# Substitutions in a minibinder against a cyclic nucleotide-binding domain-containing protein

Our target is a cyclic nucleotide-binding domain-containing protein from a Xanthomonadales bacterium.

Here is the target sequence: MPYAPIDILKFLDGSHGFVRYSKGKEIFREGEPGDRMFVIVEGEVRLSINGQQLAVEYPGGIVGEMSLIEQADRSATASALTNCVLAPLDLAGFKNLVAREPQFAIQVMQVLSRRLRMANEVLNLY

And here is the starting binder: DKESEQEFIQVFVGFYQLLKDYEKLGMEKNYEELKKAMKKEAKENPKYRKLYEKTMKKVGEIEKKAGSFEELRKKFKKAAKELIREFRQ

Backbone model:
């Protein structure tokens, strides 16, 4: 599912802050503490709860925002479906990015909207 | 039709959820820029134009009835609940 094209690299200022995950690696696990979110620069990330797929996030998408905003443990497991490049953002970074680039807030809204749709599909399978 | 109504409800609920996050994080001042960004995206992206215009129309109706950000959030919550209930009937 493509997002509106946003040049994420101009927000994130180069590659030295990026983190790489090989295909199959867990980025974070449900129940772990978390103090940052991740913006996906390259690759695809699967989110799951109790082994059930909730969503797949694509470049320009985000994962881990809820535990960052709520200052709470991870509510889902994030895993690399492909080799991934992610940009970590702590809370201050999130606030600053939203303030500098309001279109990033639209990207966040689109992610939240899409996840509501995917969660309904999973619930209907039960 | 039902698919377009479901998409509208999901975007509206996503918008509401982002407002809750803004309130929790003390980012109420960024709300005006969020609205501008939504309007810009509607103009520039034909895929989302009708959807975001409908969303922003509903948002505008609710805003006229709210005097504070807390009241705004509460009215958005009520509207989201009503939309979901009606869709499921």
């Amino acid at each position: 599912m493509p997002y509106a094209p946003i040049d994420i690299l101009k927000f994130l200022d180069g590659s030295h802050g990026f983190v790489r995950y090989s295909k199959g690696k867990e980025i974070f696990r449900e129940g772990e503490p978390g103090d940052r979110m991740f913006v996906i620069v390259e690759g695809e990330v699967r989110l799951s709860i109790n082994g059930q797929q909730l969503a797949v996030e694509y470049p320009g998408g985000i994962v881990g925002e809820m535990s960052l905003i709520e200052q709470a443990d991870r509510s889902a497991t994030a895993s690399a479906l492909t080799n991934c490049v992610l940009a970590p953002l702590d809370l201050a970074g999130f606030k600053n990015l939203v303030a500098r680039e309001p279109q990033f807030a639209i990207q966040v809204m689109q992610v939240l909207s899409r996840r509501l749709r995917m969660a309904n599909e999973v619930l209907n399978l039960y | 039709d039902k698919e377009s109504e479901q998409e509208f409800i999901q975007v509206f609920v996503g918008f509401y959820q982002l407002l809750k996050d803004y309130e929790k994080l003390g980012m109420e001042k960024n709300y005006e820029e969020l609205k501008k960004a939504m309007k810009k995206e509607a103009k520039e992206n034909p895929k989302y134009r009708k959807l975001y215009e409908k969303t922003m129309k509903k948002v505008g109706e609710i805003e006229k009835k709210a005097g504070s950000f807390e009241e705004l959030r509460k009215k958005f919550k009520k509207a989201a609940k009503e939309l979901i209930r009606e869709f499921r009937q």

Every structure we discuss, and every gain, loss or tie in binding, is computed rather than measured.

## Leu18Met

We begin with Leu18Met, and the prediction is that it is probably a neutral change. On the binder's first helix, Leu18 rests against target Ala105, Val108 and Met109. Methionine keeps those neighbours and also reaches target Leu112, so either hydrophobic side chain seems to fit. The starting design remains the parent, our best design so far and the base for the next candidate.

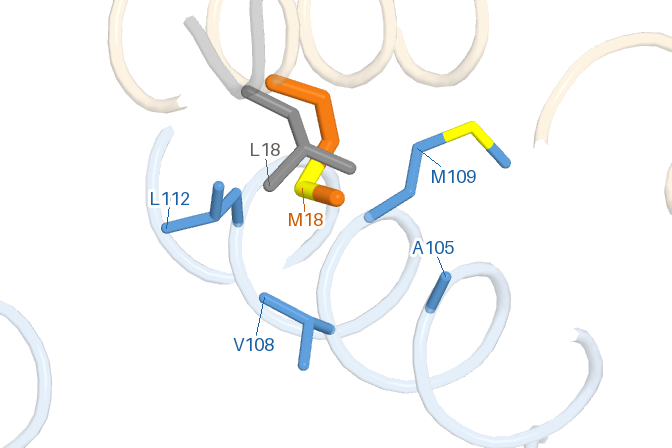
Leu18Met, with the old side chain gray, the new one orange, and target Ala105, Val108, Met109 and Leu112 blue. The close-ups each come from a single predicted structure, whose polar contacts are dashed; the description keeps to bonds found in a majority of the models.

## Ala37Pro

If we give the parent Ala37Pro, it is predicted to bind far less strongly. Ala37, in the second helix, touches target Pro102 and Ile106 and makes a backbone hydrogen bond to target Gln103. With proline, no reliable bound structure emerges. Proline lacks an amide hydrogen and tends to bend helices, which may explain the loss.

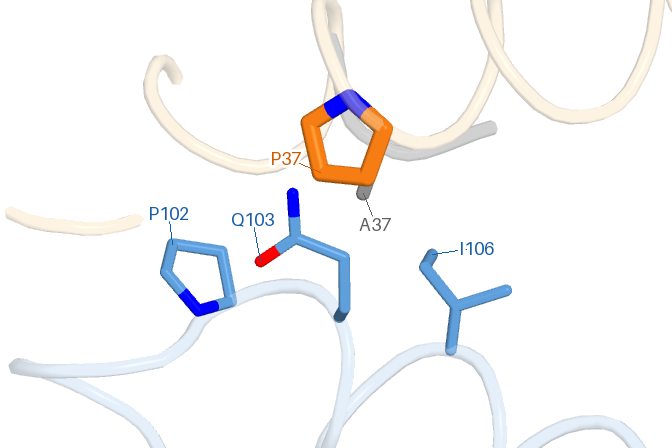
Ala37Pro beside target Pro102, Gln103 and Ile106.

## Phe15Glu

As long as it carries Phe15Glu, the binder is expected to fall far short of the parent. Phe15, on the first helix, leans on target Met109, whereas the glutamate candidate cannot be placed with confidence. The likely cost is putting a charge where an aromatic ring covered nonpolar surface.

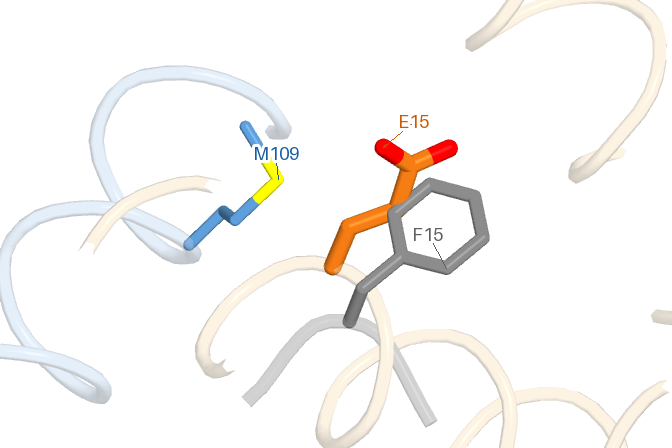
Phe15Glu beside target Met109.

## Leu34Ile and Met38Val

For Leu34Ile with Met38Val, the computed verdict is probably a far worse binder. From the second helix, Leu34 meets target Ala105, and Met38 meets target Ile106 and Met109. We get no trustworthy complex for this candidate. Both replacements branch near the backbone, which helices tend to dislike, and valine has less reach than methionine, but we cannot apportion the blame.

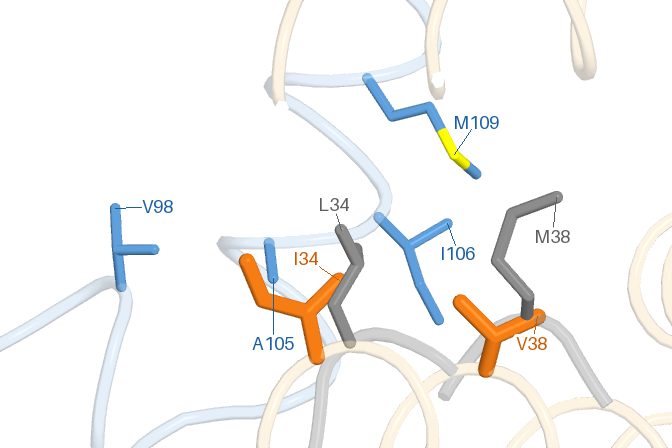
Leu34Ile and Met38Val with target Val98, Ala105, Ile106 and Met109.

## Gly14Ala

If we introduce Gly14Ala, the binder is predicted to hold the target more strongly. Gly14, in the first helix, only grazes target Met109, Leu112, Ser113 and Leu116. Alanine settles against the first three, although binder Gln10 loses its backbone hydrogen bond to that serine. The added methyl group plausibly fills a small gap while steadying the helix. This candidate becomes the parent.

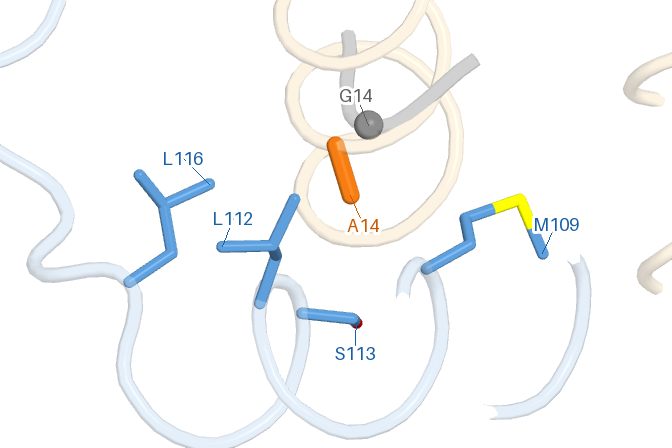
Gly14Ala facing target Met109, Leu112, Ser113 and Leu116.

## Ala80Thr and Lys81Ile

With Ala80Thr and Lys81Ile included, the binder is expected to trail the parent badly. Neither of these fourth-helix positions touches the target consistently, before or after, and the small shifts elsewhere do not explain so large a drop. Perhaps adjacent beta-branched residues unsettle the binder's own fold. We keep neither.

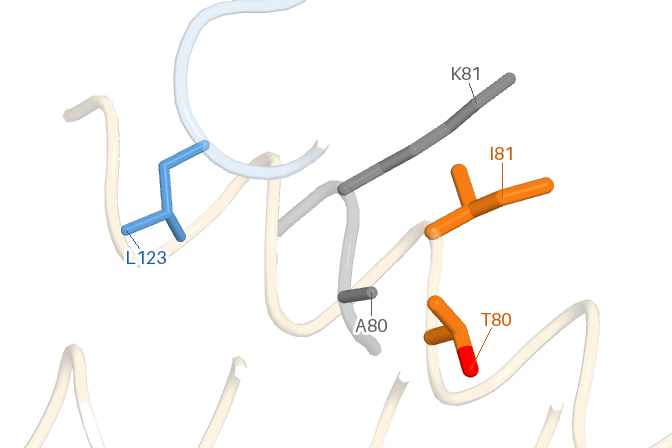
Ala80Thr and Lys81Ile, shown with target Leu123.

## Asp21Ala

Our prediction for Asp21Ala reads: probably a better binder. Asp21, on the first helix, lies against target Ile69, but its negative charge sits close to that of target Glu70. Alanine keeps the isoleucine contact and presumably relieves the repulsion. Binder Lys24 and Leu25 also pick up target Gln71. We carry this substitution forward alongside Gly14Ala.

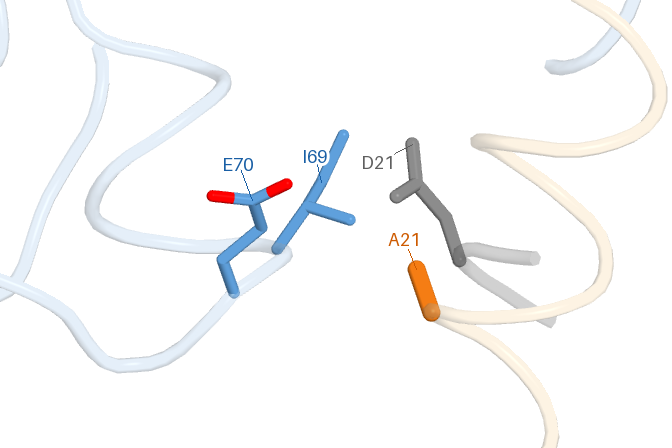
Asp21Ala beside target Ile69 and Glu70.

## Gln17Lys and Leu25Phe

If we make Gln17Lys and Leu25Phe together, modelled binding grows stronger. Both sit on the first helix. Gln17 hardly reaches target Leu112 and Leu116, whereas lysine lies along Leu116 and forms salt bridges with target Glu70 and Glu121.

At binder position 25, phenylalanine trades target Ile69 for Phe94, keeping target Gln71, Leu91 and the backbone hydrogen bond to Lys95. Binder Glu7 loses its salt bridge to target Arg117. Charge pairing and aromatic packing could each help, and this candidate does not separate them. Both substitutions enter the parent.

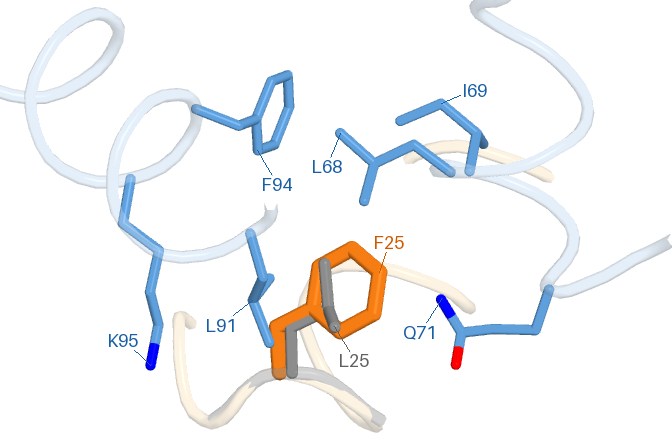
Leu25Phe among target Leu68, Ile69, Gln71, Leu91, Phe94 and Lys95.

## Phe15Tyr

As long as Phe15Tyr is the only change, predicted binding tracks the parent closely. Either ring rests on target Met109, while contacts elsewhere come and go. The extra hydroxyl seems tolerable without being useful, so phenylalanine stays.

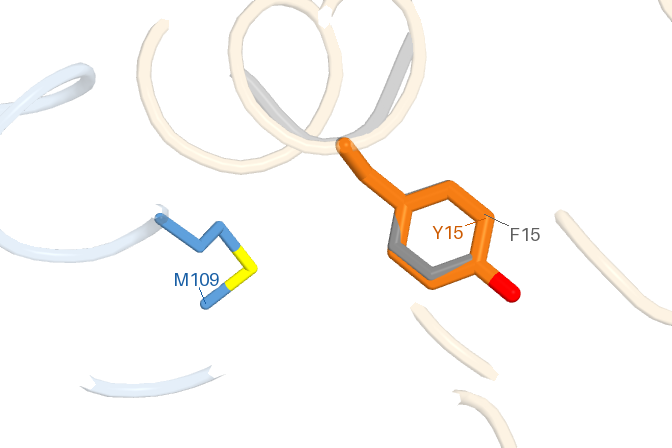
Phe15Tyr beside target Met109.

## Ile9Phe and Phe15Ile

The computed call on Ile9Phe with Phe15Ile is probably a worse binder. Early in the first helix, position 9 switches from target Met118 to Val122. Ile15 still touches target Met109, but binder Val13 loses target Glu121, and binder Ala37 loses its hydrogen bond to target Gln103. Adding one ring or removing the other might shift how the binder sits; we cannot tell which matters.

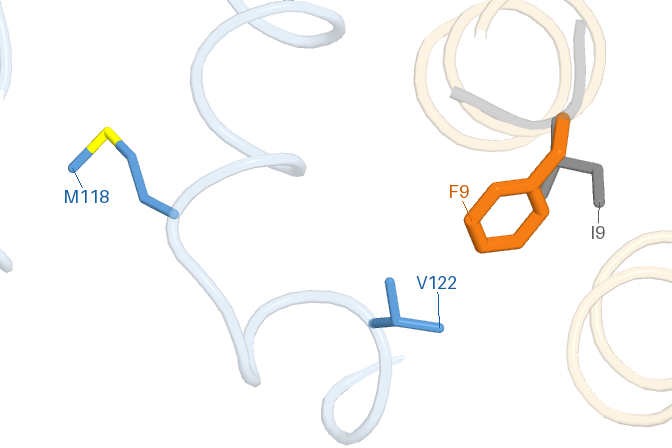
Ile9Phe with target Met118 and Val122.

## Tyr52Arg and Ala80Ile

If the parent takes Tyr52Arg and Ala80Ile, it is expected to bind less strongly. From the third helix, Tyr52 presses on target Met109 and hydrogen-bonds to target Gln110. Arginine holds neither, and binder Val11 and Leu18 also lose that methionine. At binder position 80, a faint touch on target Leu125 gives way to no lasting contact. Losing the tyrosine is the more visible explanation, though either substitution could contribute.

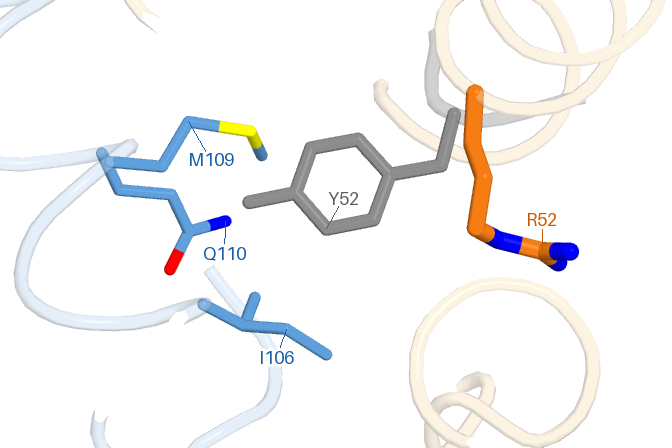
Tyr52Arg with target Ile106, Met109 and Gln110.

## Ala14Leu and Tyr52Leu

With Ala14Leu and Tyr52Leu in place, the binder is predicted to underperform the parent by a wide margin. Ala14 nestles against target Met109, Leu112 and Ser113, where leucine may be too large. Leucine at binder position 52 cannot supply tyrosine's hydrogen bond to target Gln110. Both explanations remain guesses, because this candidate's bound arrangement is uncertain.

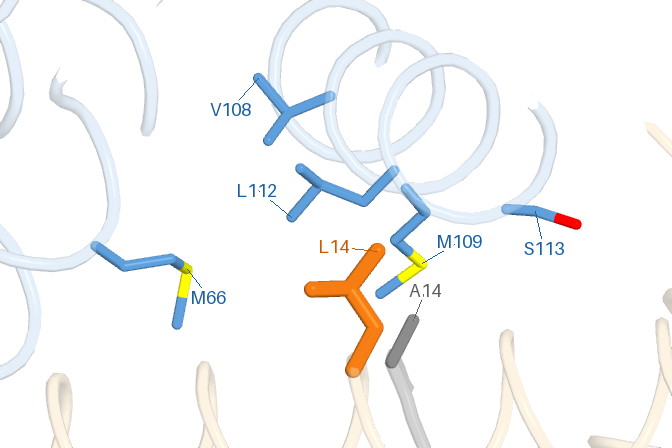
Ala14Leu among target Met66, Val108, Met109, Leu112 and Ser113.

## Lys17Leu

For Lys17Leu, the prediction says probably a weaker binder. Leucine keeps the contact with target Leu116 but gives up the salt bridges to target Glu70 and Glu121. Because this substitution comes alone, we have good reason to infer that lysine's charged tip matters beyond the packing its carbon chain provides.

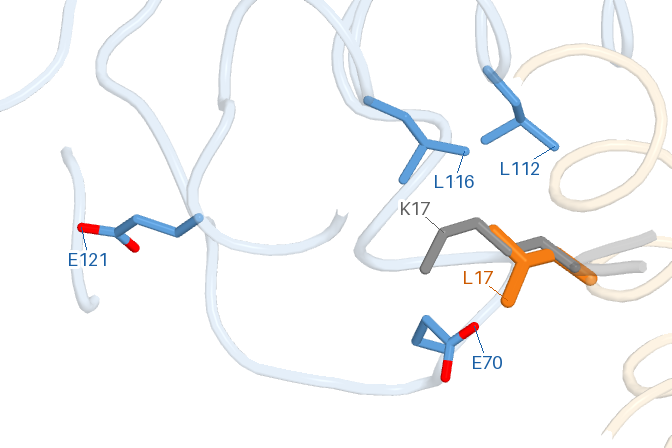
Lys17Leu with target Glu70, Leu112, Leu116 and Glu121.

## Lys17Val and Phe25Trp

If we combine Lys17Val with Phe25Trp, computed binding weakens. Valine touches target Leu112 but forms no salt bridges, although binder Lys20 now pairs with target Glu70. Tryptophan keeps target Leu91 and Phe94 and adds packing on Ile69 and Lys95, while losing Gln71 and the backbone hydrogen bond. The drop fits the loss of lysine's charge, so we cannot judge tryptophan on its own.

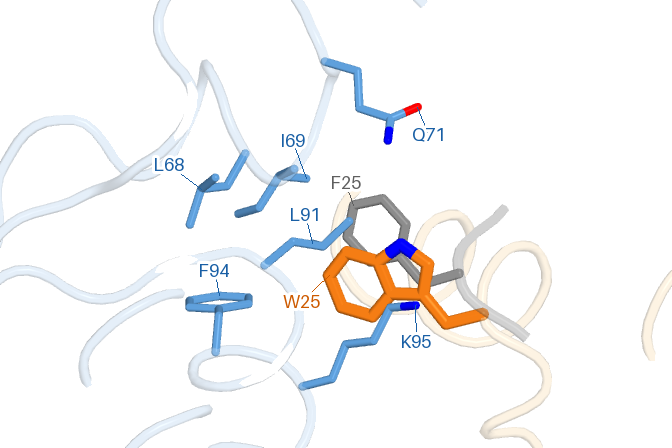
Phe25Trp among target Leu68, Ile69, Gln71, Leu91, Phe94 and Lys95.

## Lys24Met

As long as we change only Lys24Met, the binder is expected to keep pace with the parent. Near the end of the first helix, either side chain rests against target Gln71. Lys24 has no salt bridge in this parent, which may be why its charge is dispensable. The parent stands.

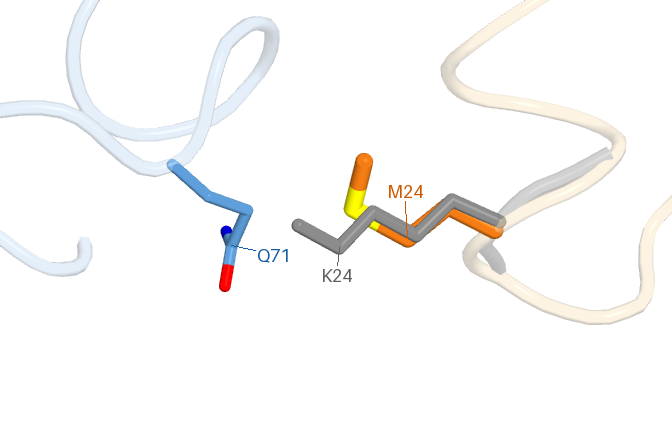
Lys24Met beside target Gln71.

## Phe25Tyr

The modelled verdict on Phe25Tyr is probably no real change. Tyrosine adds hydrogen bonds to target Gln71 and the backbone of target Leu68, but lets go of target Phe94. The new bonds may only repay the lost packing and the cost of taking a hydroxyl out of water. We keep phenylalanine.

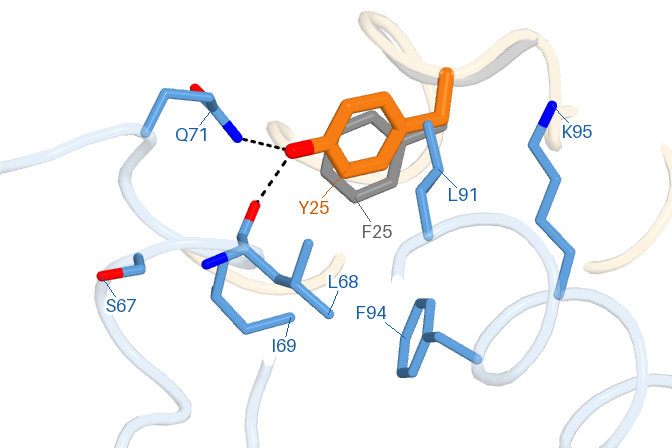
Phe25Tyr among target Ser67, Leu68, Ile69, Gln71, Leu91, Phe94 and Lys95.

## Met38Gly and Ala80Arg

If we apply Met38Gly and Ala80Arg, the binder is predicted to bind far less strongly. Met38 covers target Ile106 and Met109, while glycine scarcely brushes Ile106. Arg80 finds no stable partner, where alanine lightly touched target Leu125. Glycine probably leaves a hollow and loosens the second helix, though the arginine may share responsibility.

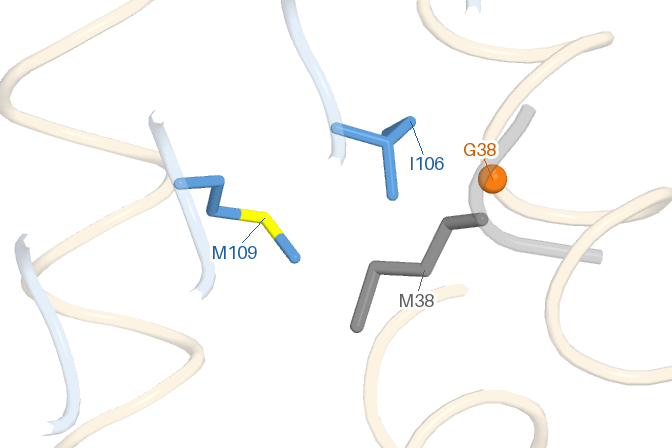
Met38Gly with target Ile106 and Met109.

## Gly14Ala, Gln17Lys, Asp21Ala and Leu25Phe together

Our best design carries these four substitutions, all on the first helix. It is predicted to bind far better than the start, and its interface is modelled with confidence.

Here is its sequence: DKESEQEFIQVFVAFYKLLKAYEKFGMEKNYEELKKAMKKEAKENPKYRKLYEKTMKKVGEIEKKAGSFEELRKKFKKAAKELIREFRQ

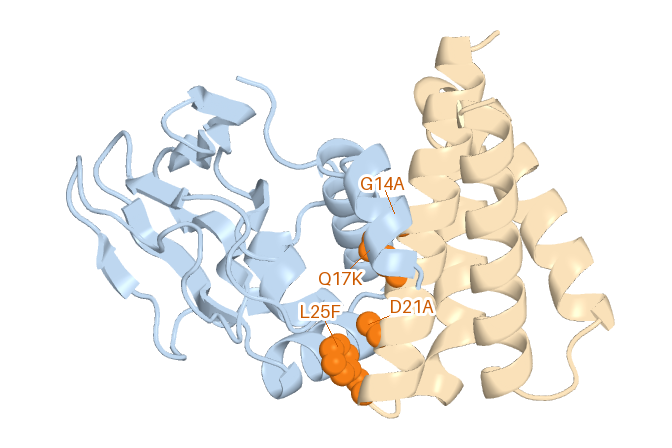
The whole complex, with the target pale blue, the binder pale orange, and the side chains from Gly14Ala, Gln17Lys, Asp21Ala and Leu25Phe as orange spheres.

So what does this target want? The predictions favor nonpolar cover around target Met109, supplied by binder Val11, Ala14, Phe15, Leu18, Met38 and Tyr52, with the tyrosine also hydrogen-bonding to target Gln110. On the binder, alanine beats glycine at position 14, phenylalanine or tyrosine serves at 15, and leucine or methionine serves at 18. Binder Ala37 sits against target Pro102, Gln103 and Ile106, and in the best design the fourth helix, including Lys81, meets the end of the target chain.

Around target Glu70, they favor a positive side chain at binder position 17, which also reaches target Glu121, and a small neutral one at 21. Binder position 25 takes phenylalanine or tyrosine beside target Leu91, and position 24 needs no charge.

They argue against acidic residues at binder positions 15 and 21, proline at 37, and a purely hydrophobic residue at 17. More tentatively, since these substitutions come in pairs, they discourage enlarging Ala14, shortening Met38, replacing Tyr52, and adding beta-branched residues to the second or fourth helix.